Editing an antibody Fv against a nucleotidyl transferase domain

The binder covers a surface formed by the target's N-terminal segment, two helical stretches and neighbouring loops. That target is a polymerase nucleotidyl transferase domain-containing protein from Bacillota.

Target: MQKQVYSIDEIRKIVTPIAKQHGVDKVFLFGSYARGDATPASDVDLYVDAPKLRGLFALGGLYADLEDALQKSIDVVTTGSLKYNKDKAFLENLRKDRVLLYELS

Starting Fv: VH: EVQLVQSGAEVKKPGESLKISCKGSGYTFTYRWVGWVRQMPGKGLEWMGYILFLADLTRYSEKFKVQVTISADKSISTAYLQWSSLKASDTAMYYCARRRRFSKGENGNFVWGQGTLVTVSS VL: DIVMTQTPLSLSVTPGQPASISCRSSQSVVRSNGKSSLHWYLQKPGQSPQLLIYEASNRASGVPDRFSGSGSGTDFTLKISRVEAEDVGVYYCMQLFTITATFGQGTKVEIK

Computed backbone of the complex, before any changes:
């Protein structure tokens, strides 16, 4: 058991109730935590699909709640921000490496 | 205003069970880790473990993970520290402490309870 | 767990004189933003711990400027430029870099 970083299952347990409370459609984990090479210095990288959350205030609330619960810096990529991302390698790695944490049923 | 109020002092015998509590008020902060700290008489502070109320997720320091149970009842904003069988070496002051908001300034600050003195003697 | 080692463990200081306390971590506690997740606490007699310095060098609200912190990575120092009677107590360094926080052993500061 990795004592110094969260497991994926722990991250899922933390993220799920917060995503539900904020009306998020899907959350994926990516980056070092999804690959299994995270260190205590690593940010938690999240891709959030939340079309019902509009404006910086609503997204800022979600971000703050996730950071408080994880007690780590997070890096949040949204579906909206991905529309304008032209880095094909980043987009392919995100698609390939991501781990589903939460999906609205 | 958020405050942490701990249950009162306890005098127990070895082998007895015990559950002490830490109650928060002003609850909009169910996303917060609450930890327990032991201070043996004349000794330093030791983190025992943490619970995140919303997820009922616990993390223990290695030293304490088989000695105690940390739990919560989020409906009454209360964290618990529990022993199934006390030992004389469990005699200590026990503090609860809640993380303040990560994004609001003084990272590393906690809200502290007043402490619960547990005395275990035959 | 990250081990935090304080020196000295006890310090007897003439009022008005400086004091210096060292803290060493068993591994680097530098986060991705370059800040060290190392904090200093004071526990006055009969009280809960209170924050003095956060992130190695920032004074907490209400803390007098005679307290200062320095260091990065693994080696950290708390200095009191002129010790006063109200500064008596046990000083702890603490890391919050990993999920499981740890305190140093504590340094008892007394007035002689």
């Amino acid at each position: 058991m990795q004592k110094q970083v969260y497991s994926i299952d722990e991250i899922r347990k933390i993220v799920t109730p917060i995503a539900k409370q904020h009306g998020v459609d899907k959350v994926f984990l990516f980056g070092s935590y999804a690959r299994g090479d995270a260190t205590p210095a690593s940010d938690v990288d999240l891709y959030v699909d939340a079309p019902k959350l509009r404006g910086l205030f609503a997204l800022g609330g979600l971000y703050a709640d996730l950071e408080d619960a994880l007690q780590k810096s997070i890096d949040v990529v949204t579906t909206g921000s991905l529309k304008y991302n032209k880095d094909k390698a980043f987009l392919e790695n995100l698609r390939k490496d991501r781990v589903l944490l939460y999906e609205l049923s | 205003e958020v405050q942490l109020v701990q249950s009162g002092a306890e005098v127990k015998k070895p082998g007895e069970s015990l559950k002490i509590s830490c109650k928060g008020s002003g609850y909009t902060f169910t996303y917060r880790w609450v930890g327990w700290v032991r201070q043996m008489p004349g000794k330093g502070l030791e983190w025992m473990g943490y619970i995140l109320f919303l997820a009922d997720l616990t993390r223990y320091s290695e030293k304490f993970k088989v000695q105690v149970t940390i739990s919560a009842d989020k409906s009454i904003s209360t964290a618990y520290l529990q022993w199934s069988s006390l030992k004389a070496s469990d005699t200590a002051m026990y503090y609860c402490a809640r993380r303040r908001r990560f994004s609001k300034g003084e990272n590393g600050n906690f809200v502290w309870g007043q402490g619960t003195l547990v005395t275990v003697s035959s | 767990d990250i081990v935090m080692t304080q020196t000295p463990l006890s310090l007897s200081v003439t009022p008005g004189q400086p004091a210096s306390i060292s803290c060493r971590s068993s591994q680097s506690v530098v986060r991705s933003n370059g800040k060290s997740s190392l904090h200093w606490y004071l526990q006055k007699p009969g009280q809960s711990p209170q924050l003095l310095i956060y992130e190695a060098s920032n004074r907490a609200s209400g803390v007098p400027d005679r307290f200062s912190g320095s260091g990065s990575g693994t080696d950290f120092t708390l200095k009191i430029s002129r010790v006063e009677a109200e500064d008596v107590g046990v000083y702890y360094c603490m890391q919050l870099f990993t999920i499981t926080a740890t305190f140093g052993q504590g340094t008892k500061v007394e007035i002689k």

Every structure and binding outcome here is computed, and none is measured. Binder residues are marked HC (heavy chain) or LC (light chain) and numbered sequentially along each chain; unmarked residues are the target's. The parent sequence is the best design so far.

1. Problem: Is the variant with HC L to M at position 52 and F to Q at position 102 worth pursuing? Solution: Not for binding, which is predicted to stay about the same. HC M52 trades I14 for A69. HC Q102 loses the ring's packing on E67, D68 and Q71 through S73, but hydrogen bonds to the E67 backbone, perhaps compensating.

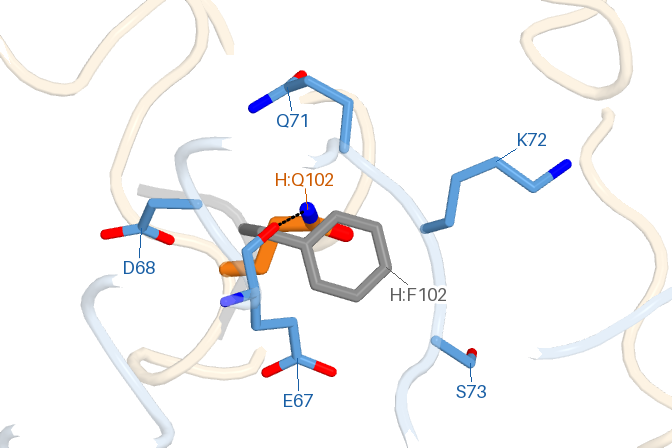
HC F to Q at position 102, old side chain gray and new orange, with target E67, D68 and Q71 through S73 in blue. Only one of the repeated predictions is pictured each time, with dashes for its possible hydrogen bonds; the discussion ignores those that don't recur across predictions.

2. Problem: If the parent sequence acquires HC Y to W at position 31 and LC I to W at position 99, which way does binding move? Solution: Downward, the prediction says. HC W31 packs against I18 and Q21 but loses tyrosine's hydrogen bond to Q21. LC W99 gains Q4 and gives up V5. Either ring may be too bulky.

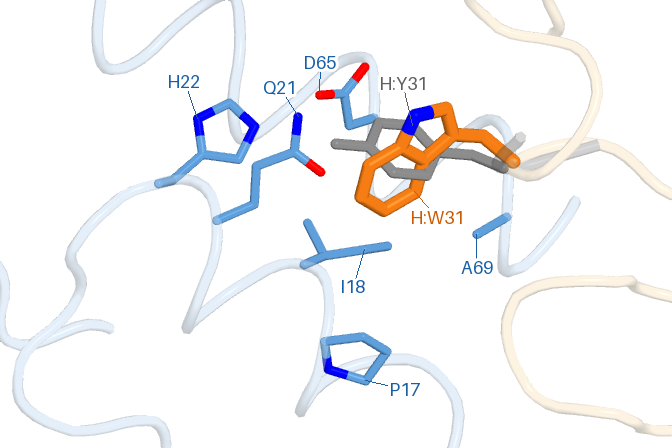
HC Y to W at position 31, near I18, Q21 and D65.

3. Problem: Do HC Y to A at position 31 and L to V at position 54 compromise binding? Solution: No, predicted binding is intact. HC A31 loses Q21 and D65, while HC V54 keeps P17 but not I18, so the lost contacts appear dispensable here.

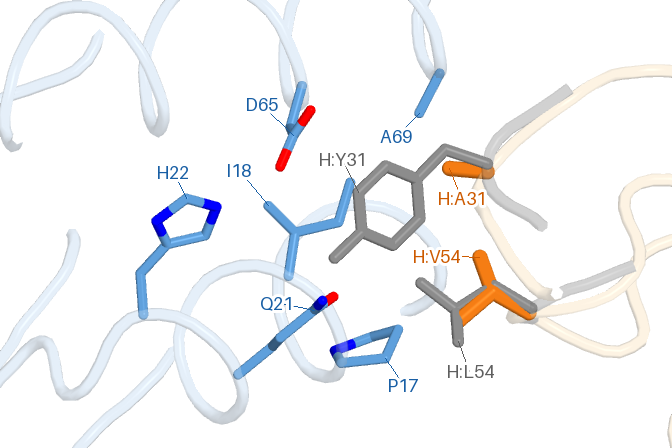
HC Y to A at position 31 and L to V at position 54, near P17, I18 and Q21.

4. Problem: How do HC Y to K at position 31 and LC S to N at position 32 rate: helpful, harmful or neutral? Solution: Helpful, as modelled, and both are carried forward. HC K31 keeps the Q21 hydrogen bond and puts positive charge near acidic D65. LC N32 exchanges a D43 bond for packing and hydrogen bonds at A41. Either edit could be responsible.

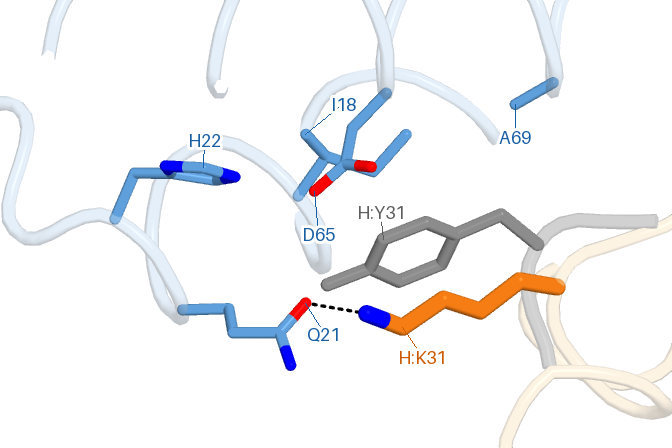
HC Y to K at position 31, near Q21 and D65.

5. Problem: Do HC R to V at position 32 and W to P at position 33 disrupt association? Solution: Yes, predicted association suffers. HC V32 still touches D68 but cannot form arginine's salt bridge. HC P33 rests against Q71, lacking the donor with which tryptophan bonds to the A69 backbone.

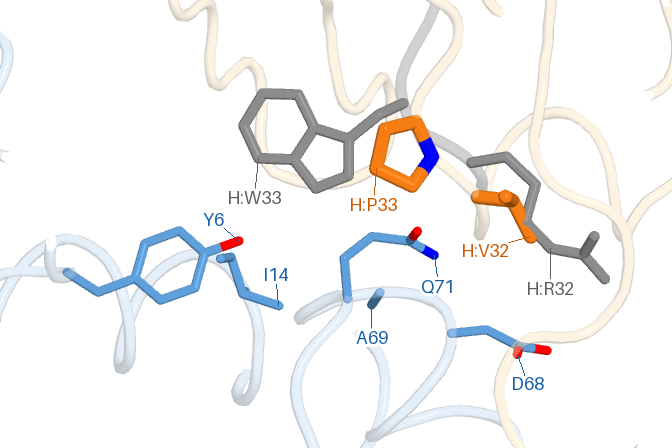
HC R to V at position 32 and W to P at position 33, near D68, A69 and Q71.

6. Problem: Is LC I to L at position 99 worth pursuing? Solution: Yes, it is predicted to bind better and joins the parent sequence. Leucine keeps V5 and Y6, adding packing and a backbone hydrogen bond with Q4. LC T100 also bonds to Q4, while LC Q27 lets go. Moving the side chain's branch outward may let this loop settle closer.

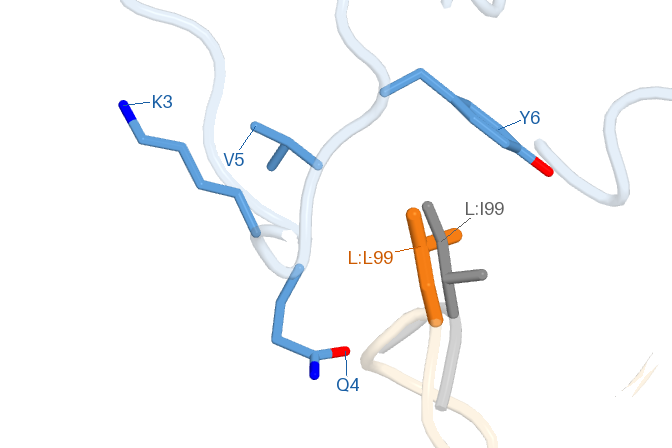
LC I to L at position 99, near Q4, V5 and Y6.

7. Problem: If the parent sequence acquires HC R to L at position 32 and LC F to L at position 97, where does binding go? Solution: Upward, by prediction, and both edits stay. HC L32 lies against D68 without the salt bridge. LC L97 keeps P40, releases A41 and bonds through its backbone to K72. The HC R100 backbone also gains a bond to Q71, suggesting a closer main-chain fit.

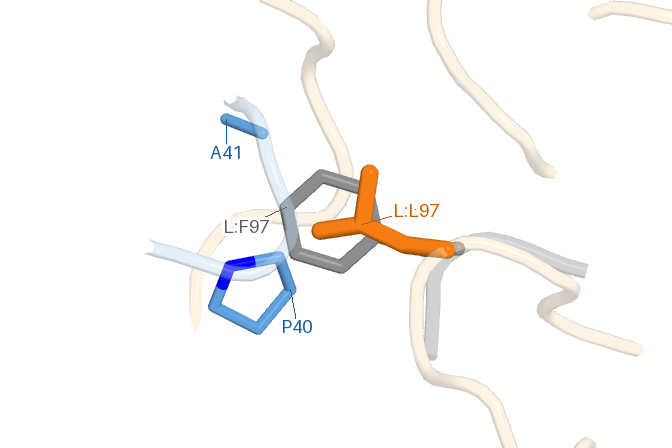
LC F to L at position 97, near P40 and A41.

8. Problem: Do HC R to N at position 99 and LC L to Y at position 97 compromise binding? Solution: Yes, modelled binding weakens. HC N99 preserves the Q71 contacts, and LC Y97 gains A41 but loses the K72 bond. LC N32 loses a backbone bond with A41, possibly through crowding, and HC K31 loses Q21.

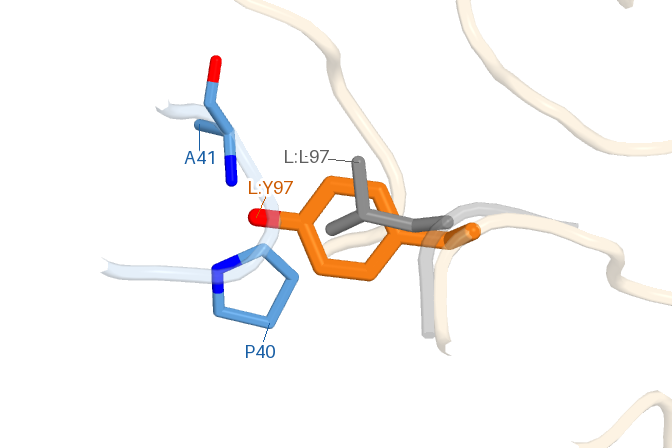
LC L to Y at position 97, near P40 and A41.

9. Problem: How do HC L to R at position 52 and F to R at position 102 rate: helpful, harmful or neutral? Solution: Very harmful to predicted binding. In the parent sequence, HC L52 covers I14 and HC F102 spans E67 and Q71 through S73. The variant yields no reliable arrangement of the complex, so a penalty for burying charge is only a guess.

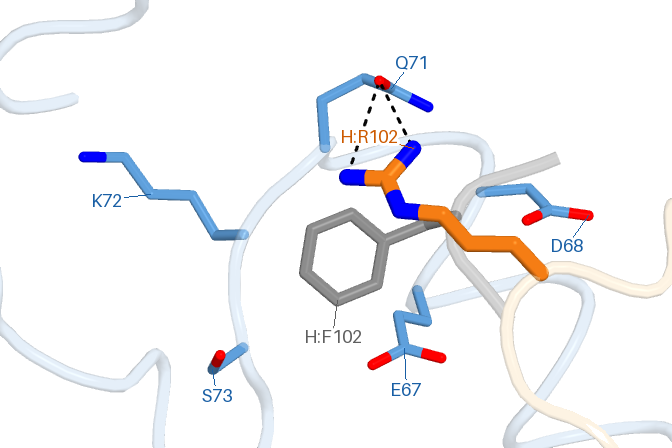
HC F to R at position 102, with E67, Q71 and K72.

10. Problem: Do HC S to G at position 103 and LC L to F at position 97 disrupt association? Solution: No, computed association is essentially unaffected. Backbone bonds to D68 and K72 disappear, but LC F97 regains A41 and HC L52 reaches A69, which may offset the losses.

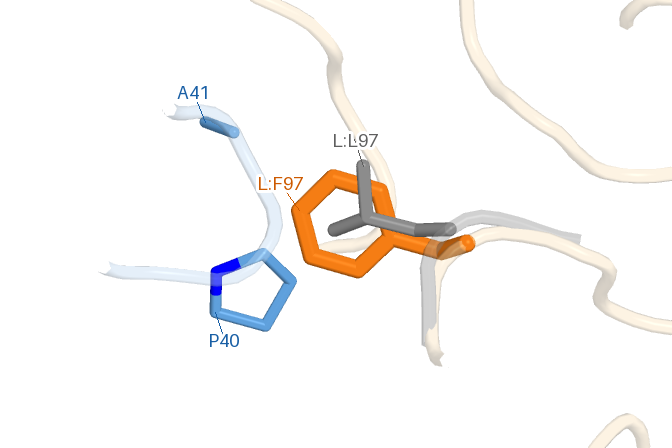
LC L to F at position 97, near P40 and A41.

11. Problem: Is HC L to S at position 32 worth pursuing? Solution: No, it is expected to bind worse. Serine loses the packing on D68, and the bond from HC R100 to Q71 goes too. This single edit suggests that leucine's bulk also supports the neighbouring loop.

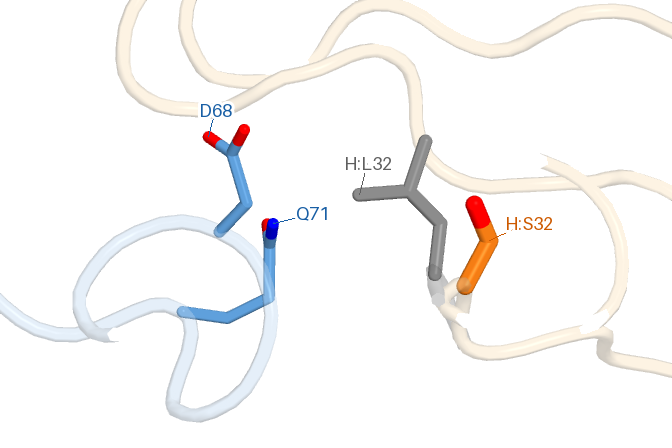
HC L to S at position 32, near D68 and Q71.

12. Problem: If the parent sequence acquires LC L to I at position 99, which way does binding move? Solution: Probably nowhere; the prediction stays flat. Isoleucine holds V5 and Y6 but loses Q4, and LC L97 loses K72. The contacts do not explain why reversing trial 6 costs so little. Leucine stays.

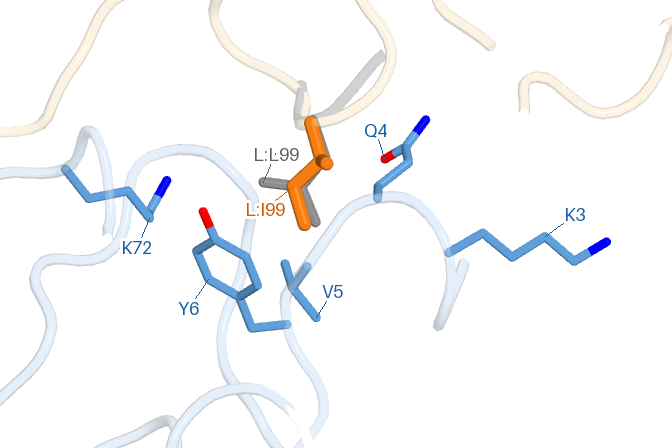
LC L to I at position 99, near Q4, V5, Y6 and K72.

13. Problem: Do HC L to Y at position 32 and L to I at position 54 compromise binding? Solution: Yes, predicted binding falls. HC Y32 only grazes D68, HC I54 loses I18, and HC R100 again releases Q71. Since trial 3 tolerates losing I18, tyrosine is the likelier cause.

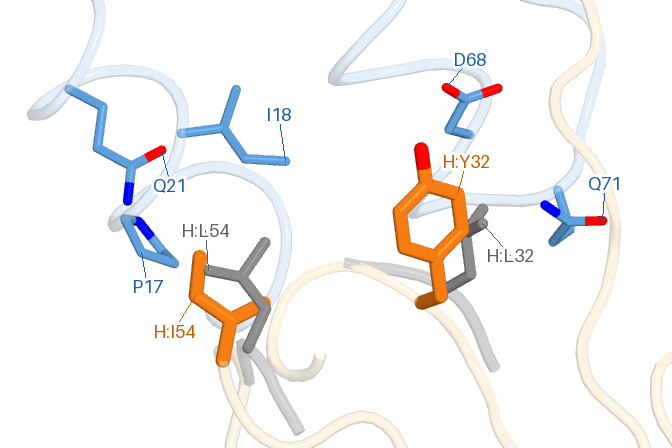
HC L to Y at position 32 and L to I at position 54, with P17, I18 and D68.

14. Problem: How does HC T to R at position 58 rate: helpful, harmful or neutral? Solution: Neutral, as computed. Neither side chain makes lasting contact with the target, so the added charge presumably finds no partner.

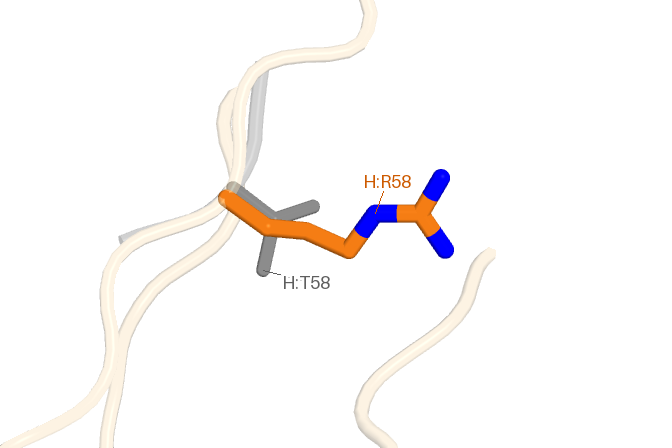
HC T to R at position 58, with no target residue near enough to draw.

15. Problem: Do HC R to Q at position 99 and F to R at position 102 disrupt association? Solution: Yes, modelled association weakens. HC R102 gains an E67 salt bridge and swaps packing on S73 for a hydrogen bond. However, HC Q99 and HC R100 both lose bonds to Q71, which may outweigh those gains.

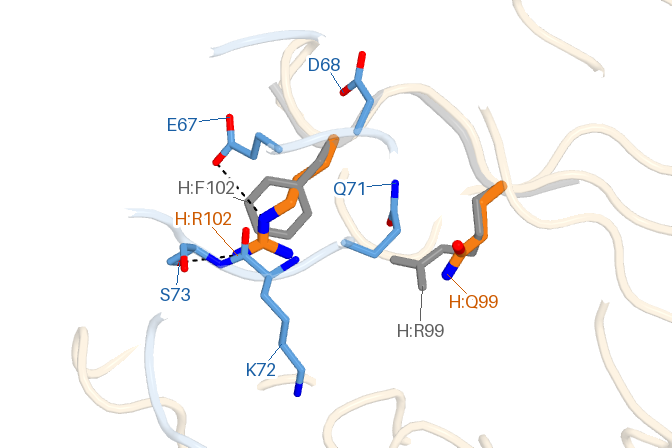
HC R to Q at position 99 and F to R at position 102, near E67, Q71 and S73.

16. Problem: Is the variant with HC F to R at position 102 and LC T to V at position 98 worth pursuing? Solution: No, it is predicted to bind far worse. HC R102 pairs with E67 but abandons Q71 through S73, and LC V98 keeps P40 but loses Q4. Bonds to K3, D68 and K72 vanish elsewhere, apparently more than a salt bridge can repay.

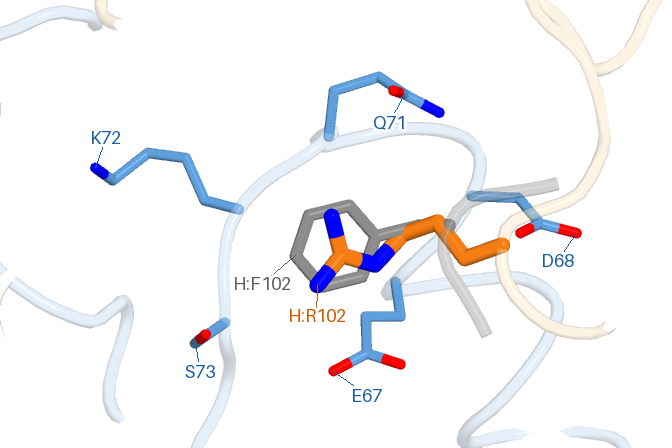
HC F to R at position 102, with E67, D68 and Q71 through S73.

17. Problem: If the parent sequence acquires HC L to Y at position 32 and LC L to F at position 97, where does binding go? Solution: Downward, in the prediction. HC Y32 scarcely meets D68, HC R100 loses Q71, and LC F97 trades K72 for A41. Trial 10 tolerates this phenylalanine, so suspicion again falls on tyrosine.

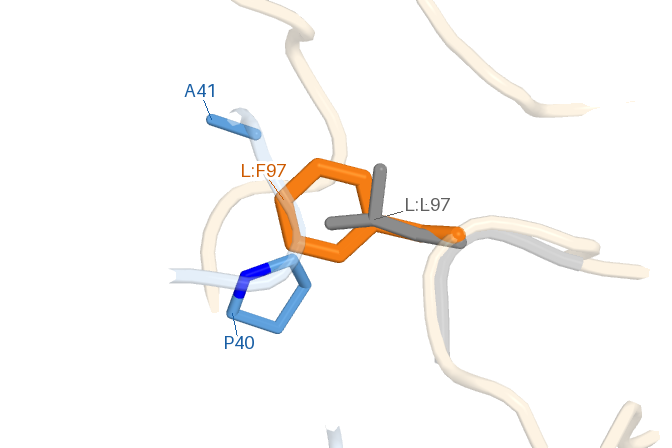
LC L to F at position 97, beside P40 and A41.

The best design comes from trial 7 and is predicted to bind far better than the start, with a confidently modelled interface. Its new residues are HC K31, HC L32, LC N32, LC L97 and LC L99.

Final Fv: VH: EVQLVQSGAEVKKPGESLKISCKGSGYTFTKLWVGWVRQMPGKGLEWMGYILFLADLTRYSEKFKVQVTISADKSISTAYLQWSSLKASDTAMYYCARRRRFSKGENGNFVWGQGTLVTVSS VL: DIVMTQTPLSLSVTPGQPASISCRSSQSVVRNNGKSSLHWYLQKPGQSPQLLIYEASNRASGVPDRFSGSGSGTDFTLKISRVEAEDVGVYYCMQLLTLTATFGQGTKVEIK

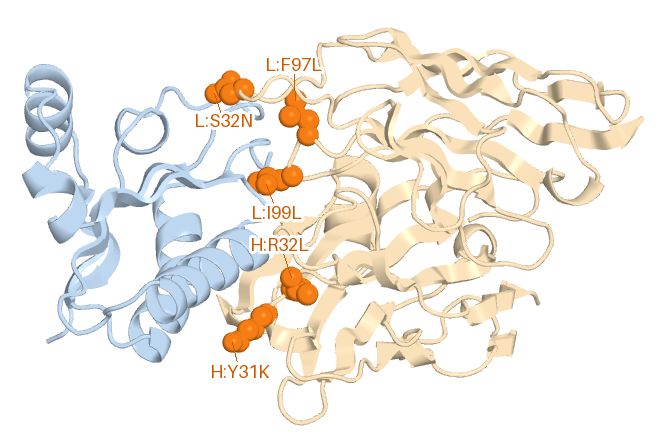
The final complex, target pale blue and binder pale orange, with side chains changed from the start as orange spheres.

What does this target want? Along I14, P17 and I18, the predictions favor nonpolar cover from HC L52, HC L54, HC A55 and HC L57. The best model pairs E10, D65 and D68 with positive HC R59, HC K31 and HC R101, respectively.

Around D68 through S73, the predictions favor a medium aliphatic residue like HC L32, an uncharged one like HC F102, and hydrogen bonds from HC W33, HC R99 and the HC R100 backbone. Polar LC N32 suits the A41 backbone. LC L97 and LC L99 suit P40 and Q4 through Y6, though phenylalanine and isoleucine, respectively, are tolerated.

The predictions argue against serine at HC position 32. On the less certain evidence of paired edits, they also discourage tyrosine there, proline at HC position 33, and arginine at HC positions 52 and 102, even when the latter gains a salt bridge.